Designing a minibinder against geranylgeranyl pyrophosphate synthase

How can a small protein hold on to a row of helices where oily side chains lie beside charged and polar ones? Covering the oily groups hides them from water, which is favorable, but burying a charge without a partner is costly. That is the problem at this site on geranylgeranyl pyrophosphate synthase, an enzyme of isoprenoid synthesis.

The target sequence is: MKMYSVIYVLFKIIGKQVRTKLSQAFNHWLNVPEDKLQIIIEVTEMLHNASLLIDDIEDNSKLRRGFPVAHSIYGIPYVINCANFVYFLGLQKVLTLDHPDAVKVFTSQLLELHKGQGLDIYWRDTYTCPTEEEYKAMALQKTGGLFGLAVGLMQLFSNYKNDLKPLLNTLGLFFQIRDDYANLHSKEYSENKSFCEDLTEGKFSFPTIHAIWSRPESTQVQNILRQRTENVDIKKYCVHYLGVTTVLLS

The starting binder, 65 residues with two helices, is: SDSDDDDDDDDFDFLTAKKFFKKLLLKLMIKVLKQIREFFKKNGEDDKFFIFMKYIVKILLEMLE

Folding the sequences together gives this model.
């Protein structure tokens, strides 16, 4: 069985390339040499694509960008092996940067990504609603995984040594909260994935977490998440209930 | 007609939800830009804030689609 068939299908379904554009934008003041920047961008895209294959399995997803998920076509064991193979191809490409700290940055950021993903799964599968602070910390681990990898590798080749973590955290939290609300409120997002897929998955996303803690006497949101429902009317009711709760940063 | 009730239910109302979603994203984006400005001010790097605005705000605006 050809391992590249799964990878090739993923390459055909290209997203908005936000991480690539952000890396190029940061380079206007980081001034990383172009050959190093291209390697860093390629590693980041490889790992992002591999992580999407794993995420779809972990989330029991049906669609990715409007297409059937890879494991529904090729089977879970094959897709797991292909995604892990690509992680090691990413490491191999990081080694070509020829910097003594590149592997440390790679391993640190991938560990943070997996810790964040592990917390997300743990909360979902044990029906444990995190606090908003715990959720924000998990979201930063997830965004620190791949975008933090790109900027972390870029800073190895830059004279700019100031700590970018507060900036990356602000951007990463914006992306996570945007995606959480888009999952529940955007028709276009629902057409690329199943309608309100986070509710069916039973996922504690920012809107549900905020609503739960805003009304601690109510168990409606938790009970809906526990049902893992595909019923559209129950999902619409939940979204309406969440909508009466204002979501604001601090 | 018999479909009037269904039309009212369906008319909850992708237009209104779309407006709510965009207003929410605009509020989040404004808060993000204020935090980024404070980051560069705190570090004495106002020149880098203008570079950030030139290149990164465009990316954030594209995400409001």

Every structure here is a model, and every verdict on binding comes from a prediction, not a measurement. Each mutant is made from the best design so far, the incumbent, and compared with it. Mutations always refer to the binder.

1. What happens with L25D and F40L, both in the binder's first helix? Leu25 rests against the target's Arg178, and Phe40 against its Trp29. The mutant ranks far worse and is dropped. The model finds no reliable way to dock it, so there are no new contacts to read. Aspartate might seem a natural partner for arginine, but it probably serves less well here than a nonpolar side chain, though F40L may share the blame.

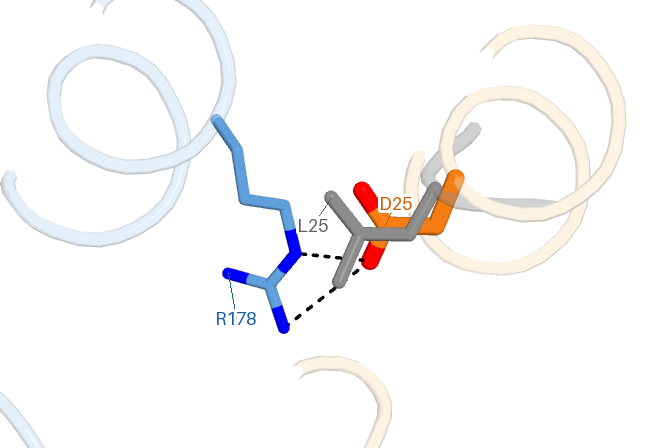
L25D beside the target's Arg178, with the old side chain gray, the new one orange and target residues blue. Only one of the repeated predictions is pictured each time, with dashes for its possible hydrogen bonds; the discussion ignores those that don't recur across predictions.

2. How does the binder take F14I, F39R and I56A? Phe14 has no lasting contact, Phe39 grazes the target's Asp163 and Leu167, and Ile56 grazes its Leu22, Ala25 and Phe26. Computed binding falls steeply, and the starting design stays. This mutant also lacks a trustworthy pose. A charge at 39 or a cavity at 56 could be responsible, but the mutations cannot be separated.

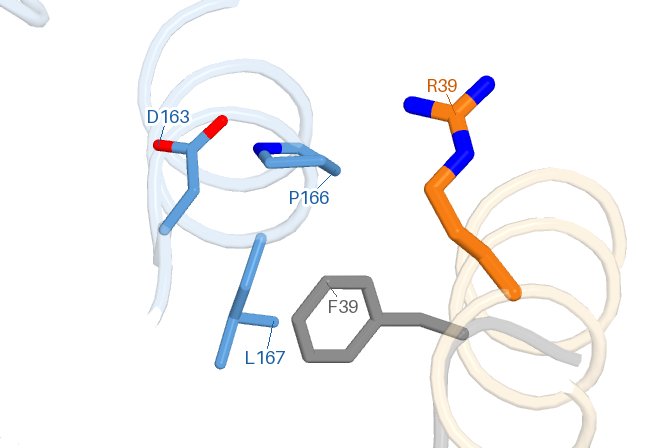
F39R with the target's Asp163, Pro166 and Leu167.

3. Do D13G and K22R matter, when neither Asp13 nor Lys22 touches the target consistently? The mutant ranks better and becomes the incumbent. Gly13 just brushes the target's His240 and Gly243, while Arg22 still has no regular partner. Such faint contacts do not explain the gain, although removing a charge or freeing the backbone near the start of the first helix may help it settle.

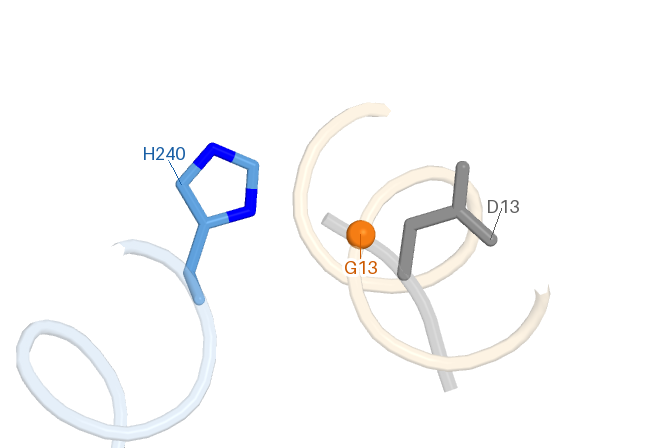
D13G near the target's His240, with the old binder laid onto the new pose.

4. What comes of T16Q with F39L? In the incumbent, Thr16 lies on the target's Val247, and Phe39 on its Trp29 and Leu164. Computed binding goes up, and both mutations are carried forward. Gln16 stays on Val247, while Leu39 keeps Trp29 and trades Leu164 for Leu167, which the binder's Phe52 gives up. Leucine may fit this oily corner more comfortably than a ring, but either mutation could account for the improvement.

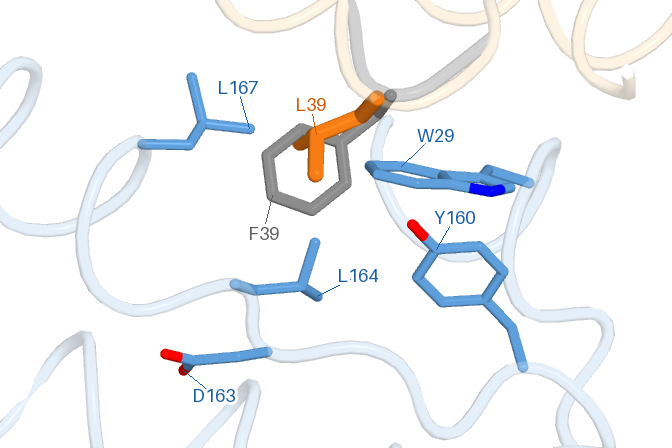
F39L among the target's Trp29, Tyr160, Asp163, Leu164 and Leu167.

5. Where do A17L, F21M and F52L lead? Ala17 touches the target's His185, Phe21 sits among its Ile177, Tyr181, Phe206 and Pro207, and Phe52 covers its Ala25, Phe26 and Trp29. The ranking hardly moves, so the incumbent stands. Met21 loses Ile177 and Leu52 retains only Trp29, but Leu17 reaches the target's Leu242, and the binder's Phe20 picks up Phe206. New packing may offset what goes with the rings.

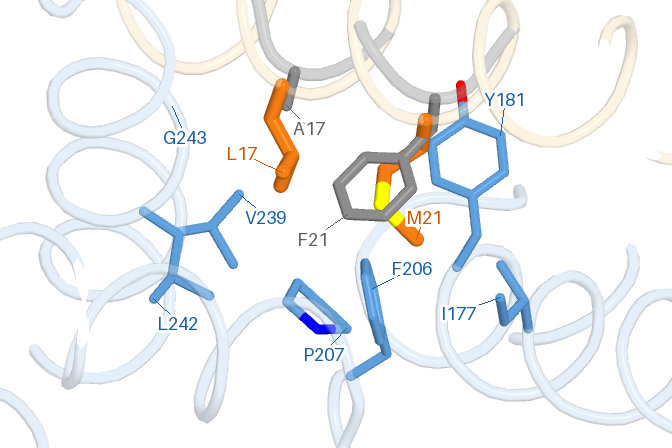
F21M and A17L with the target's Ile177, Tyr181, Phe206, Pro207 and Leu242.

6. What about F21L with L39N? Phe21 occupies the pocket just described, and Leu39 lies against the target's Trp29 and Leu167. This mutant ranks worse and is set aside. Leu21 holds only Tyr181 and Pro207. Asn39 keeps Trp29 and hydrogen-bonds to the target's Tyr160, but leaves Leu167. Farther off, the binder's Asp11 loses its hydrogen bond to the target's His240. The new polar contact apparently does not repay these losses.

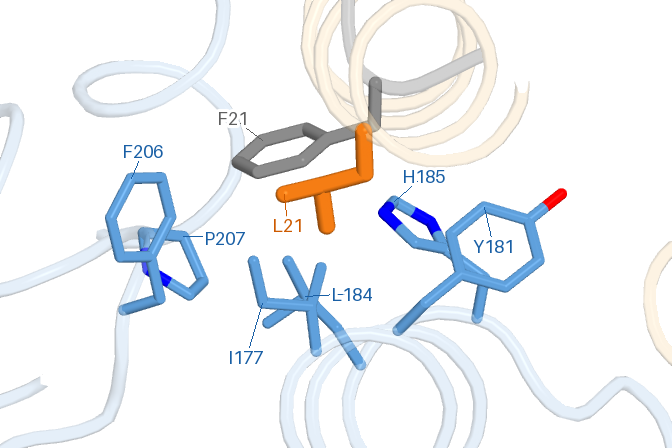
F21L with the target's Ile177, Tyr181, Phe206 and Pro207.

7. How do D5Q, F21V and L28F fare together? Asp5, in the binder's acidic tail, has no settled partner, Phe21 fills its pocket, and Leu28 lies on the target's Leu173 and Phe174. Computed binding drops sharply, and none is kept. Gln5 remains unengaged and Phe28 adds the target's Ile177, but Val21 reaches only Tyr181. Valine is short and a poor helix former, which makes it the likeliest culprit.

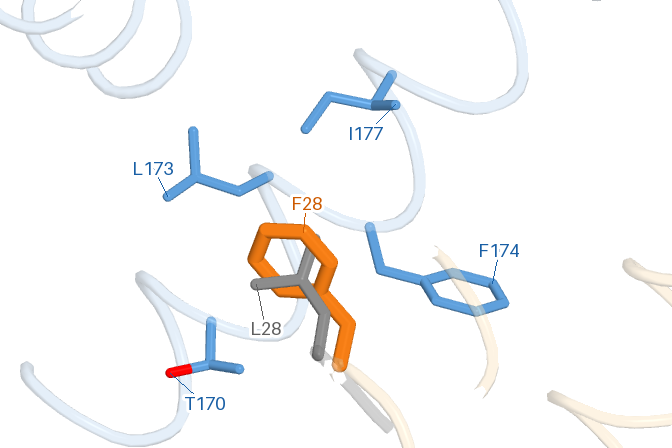
L28F with the target's Thr170, Leu173, Phe174 and Ile177.

8. What follows from F14E, L25F and M63S? Phe14 now touches the target's His185 and Val239, and Leu25 its Phe174, Ile177 and Arg178. Met63 lies on its Phe174, Phe175 and Arg178, with a backbone hydrogen bond to that arginine. The mutant ranks better and takes over as incumbent. Glu14 only skims His185 and Ser63 keeps just Phe175, whereas Phe25 retains leucine's partners and adds Tyr181. The binder's Gln16 also gains a backbone hydrogen bond to the target's Thr246, and its Met29 meets Phe174. A broad ring bridging the target's aromatics is a plausible cause, though it is not tested alone.

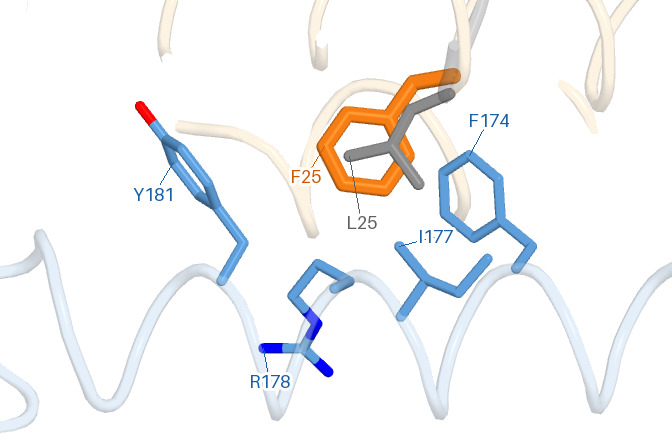
L25F with the target's Phe174, Ile177, Arg178 and Tyr181.

9. What do F21M and F52L do on this incumbent, joined by L64I? Phe21 is in its usual pocket, Phe52 spans the target's Ala25, Phe26, Trp29 and Leu167, and Leu64 touches its Phe174. Computed binding goes down, and the mutant is discarded. Ile64 keeps Phe174, but Met21 holds only Tyr181, and Leu52 loses Phe26 and Leu167. The same pair made little difference in mutant 5, so Leu17 may have compensated there, or the cost may depend on Ile64 or the changed background.

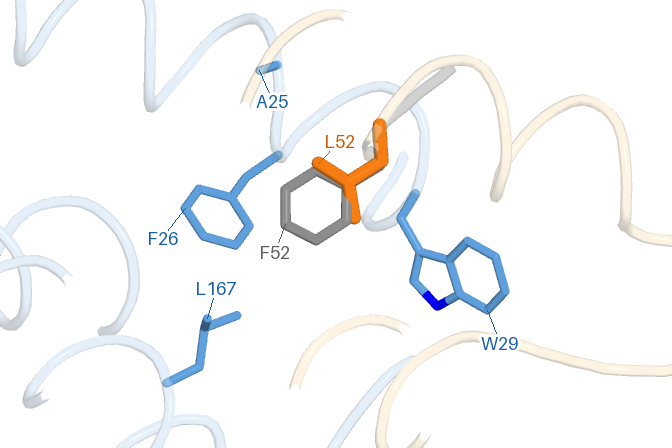
F52L with the target's Ala25, Phe26, Trp29 and Leu167.

10. What is the effect of E14Y, F25M and F40W? Glu14 is marginally in touch with the target's His185, Phe25 bridges its Phe174, Ile177, Arg178 and Tyr181, and Phe40 skims its Trp29. The result is about level, leaving the incumbent in place. Tyr14 settles on His185 and Val239, Met25 gives up only Tyr181, and Trp40 has no persistent contact. Methionine seems a workable nonpolar substitute at 25, perhaps helped by the packing gained at 14.

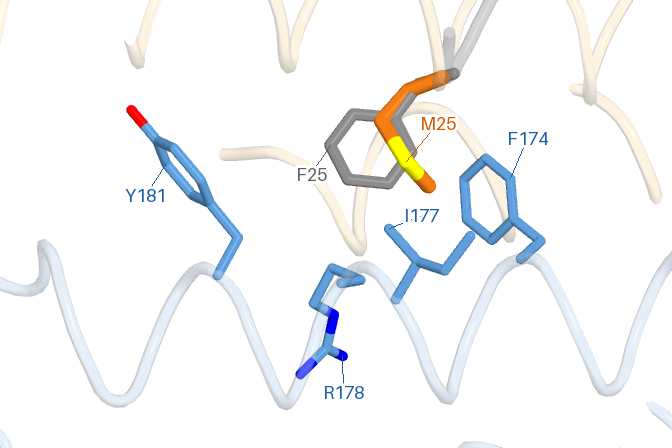
F25M with the target's Phe174, Ile177, Arg178 and Tyr181.

11. How does the interface respond to D8N, F25R and L64A? Asp8 has no regular partner, while Phe25 and Leu64 both lean on the target's Phe174, with Phe25 extending to Tyr181. The mutant ranks worse and is not adopted. Asn8 stays free, Ala64 scarcely reaches Phe174, and Arg25 loses Ile177 and Tyr181 while lying against the target's Arg178. Thinner packing and neighboring positive charges probably both hurt.

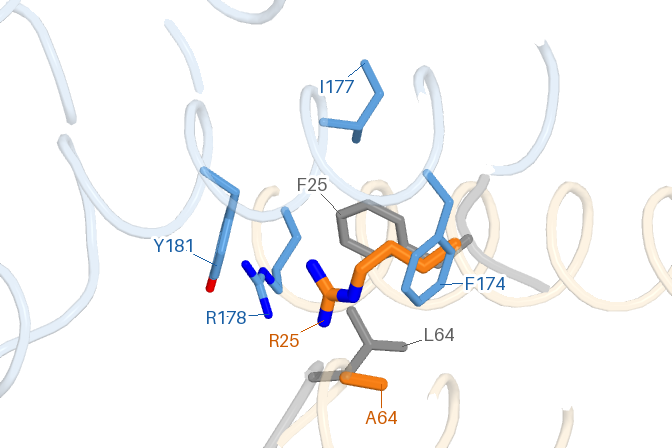
F25R and L64A with the target's Phe174, Ile177, Arg178 and Tyr181.

12. Do K31R, K48I and L60M change anything? Lys31 rests on the target's Thr170, Lys48 on its Trp29, and Leu60 on its Leu171, Phe174 and Phe175. Computed binding is essentially unchanged, and the incumbent remains. Arg31 and Ile48 keep the old partners, while Met60 loses only Phe175. Lysine's stem is itself hydrocarbon, which may be why isoleucine can replace it against a tryptophan.

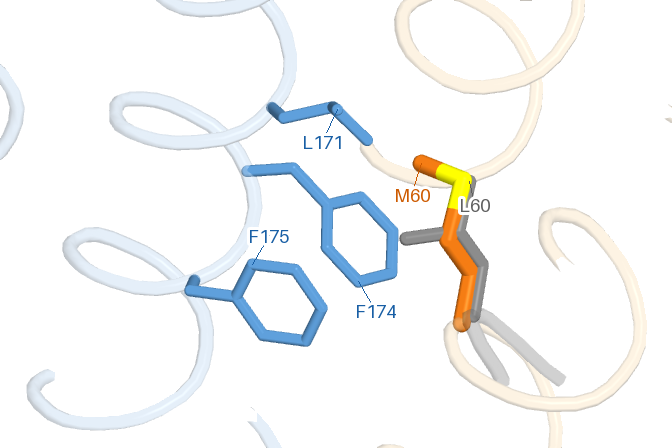
L60M with the target's Leu171, Phe174 and Phe175.

13. What about F40Y and I56Q? Phe40 makes light contact with the target's Trp29, and Ile56 with its Leu22, Ala25, Phe26 and Leu171. The mutant ranks far worse and is rejected. Tyr40 touches Trp29 as lightly as before, but Gln56 has no stable contact, and the binder's Lys48, Phe52 and Ile59 each lose a partner. Since mutant 10 tolerated tryptophan at 40, suspicion falls on the polar amide at 56, which may unsettle the second helix. Tyrosine's hydroxyl could also contribute.

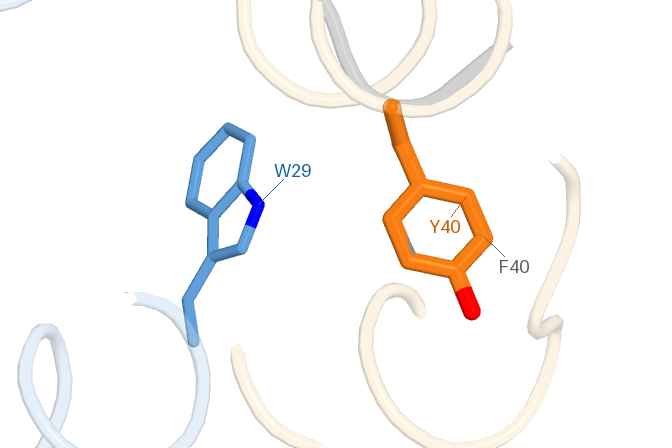
F40Y beside the target's Trp29.

14. What happens with F49L and S63L? Phe49 has no consistent contact, and Ser63 sits on the target's Phe175. The two designs rank about equally, so neither mutation is kept. Leu49 brushes Trp29, while Leu63 adds the target's Val18 and restores the backbone hydrogen bond to Arg178. These extra contacts bring no predicted benefit, suggesting that this end of the helix is undemanding about size.

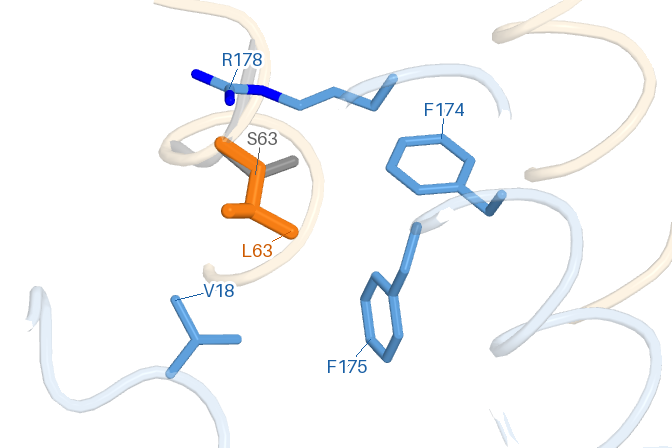
S63L with the target's Val18, Phe174, Phe175 and Arg178.

15. How much do V32A and K48N alter? Val32 nestles among the target's Leu167, Thr170 and Leu171, and Lys48 lies on its Trp29. Computed binding holds steady, and the incumbent is retained. Ala32 only grazes the same partners, and Asn48 moves to the target's His28. Alanine's liking for helices may make up for its smaller surface.

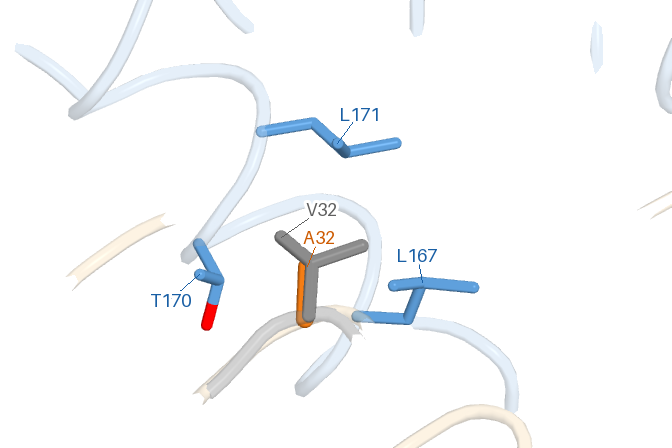
V32A with the target's Leu167, Thr170 and Leu171.

16. What do D8Q and I56K bring? Asp8 is unattached, and Ile56 lightly touches the target's Leu22, Ala25, Phe26 and Leu171. Computed binding goes down, so both are left behind. The pose shifts, and Gln8 hydrogen-bonds to the target's Lys187. Lys56 finds no lasting partner, while the binder's Phe52 comes away from Ala25 and Phe26. Every mutant that replaces Ile56 has ranked lower, which suggests that its nonpolar bulk helps seat this helix.

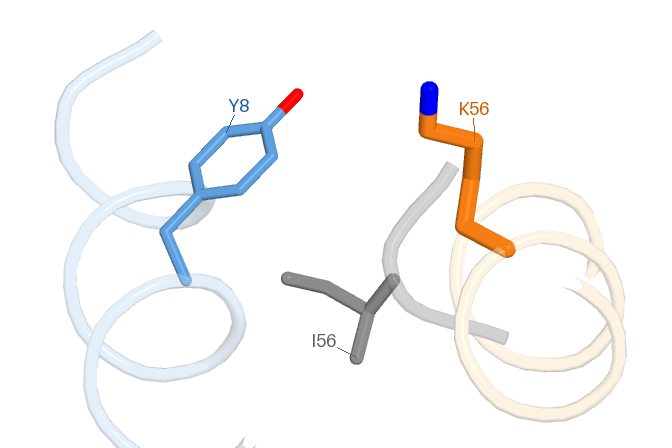
I56K and the target's Tyr8, with the old binder laid onto the new pose.

17. How do I51V and Y55R compare with the incumbent? Ile51 touches the target's His28, and Tyr55 its Ala25 and His28. It is roughly a tie, and the mutations are not carried forward. Both new residues keep those partners, and Arg55 adds a hydrogen bond to His28. This edge is probably exposed enough for arginine to pack with its stem while its charge stays in water.

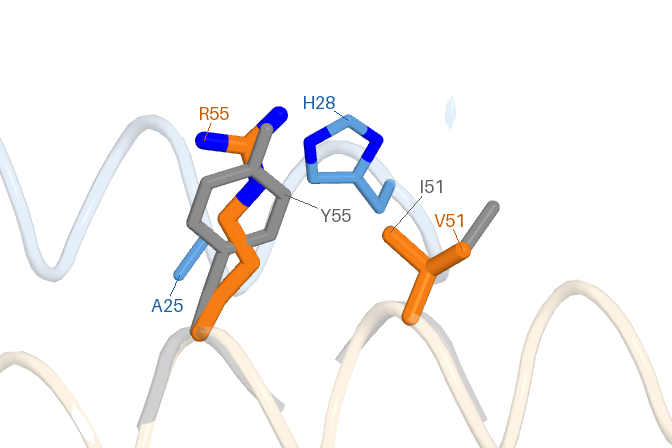
Y55R and I51V with the target's Ala25 and His28.

18. What if L28F is paired with I51V? Leu28 lies on the target's Phe174, and Ile51 on its His28. The mutant ranks about the same and does not displace the incumbent. Val51 keeps His28, and Phe28 adds Leu173 and Ile177, but the binder's Met29 loses Phe174, so gain and loss may cancel. The tolerance for this ring strengthens the case against Val21 in mutant 7, although the background differs.

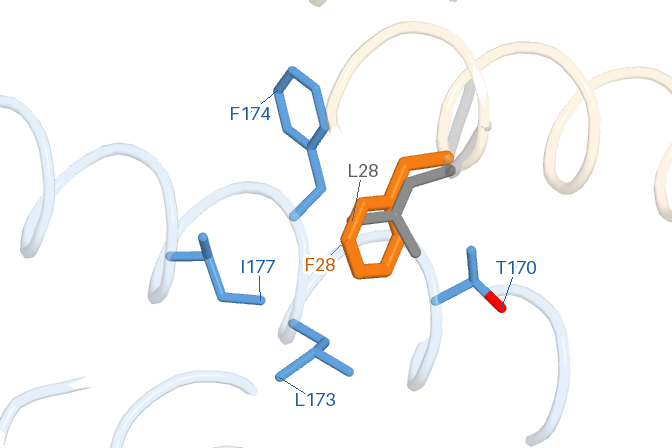
L28F with the target's Thr170, Leu173, Phe174 and Ile177.

The best design is mutant 8, which carries D13G, F14E, T16Q, K22R, L25F, F39L and M63S. It ranks far better than the start, and its interface is predicted with confidence.

Its sequence is: SDSDDDDDDDDFGELQAKKFFRKLFLKLMIKVLKQIRELFKKNGEDDKFFIFMKYIVKILLESLE

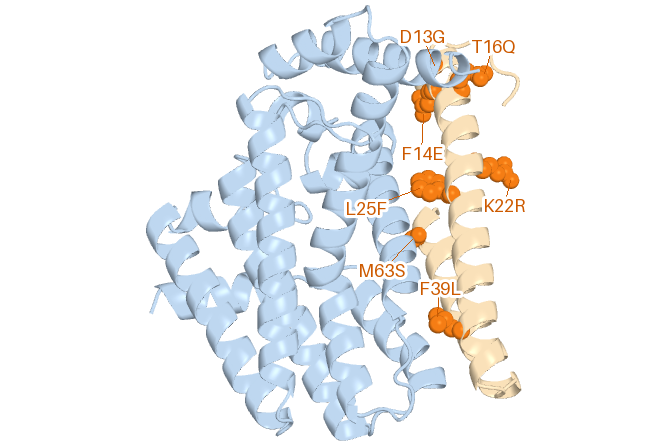
The final complex, with the target pale blue, the binder pale orange and side chains that differ from the start as orange spheres.

What, then, does this target want? The predictions favor a continuous nonpolar face, though the mutations came in groups and each position's role is inferred. On the binder's first helix, they favor phenylalanine at 21, in the pocket of the target's Ile177, Tyr181, Phe206 and Pro207, and a large nonpolar residue at 25, across its Phe174, Ile177, Arg178 and Tyr181. Leucine suits 39, beside the target's Leu167. On the second helix, they favor Phe52 against the target's Phe26 and Trp29, Ile56 beside it, and leucines at 60 and 64 on the target's Phe174.

Polar contacts border this face in the model: the binder's Asp11, Gln16, Gln35 and Glu62 pair with the target's His240, Thr246, Thr170 and Lys21, respectively. Binder positions 28, 31, 32, 48, 49, 51, 55 and 63 accept the substitutions tried with little predicted gain or loss. The predictions argue against short side chains at 21, charges at 25, polar or charged groups at 39, and small, polar or charged replacements for Ile56, however light its contacts look.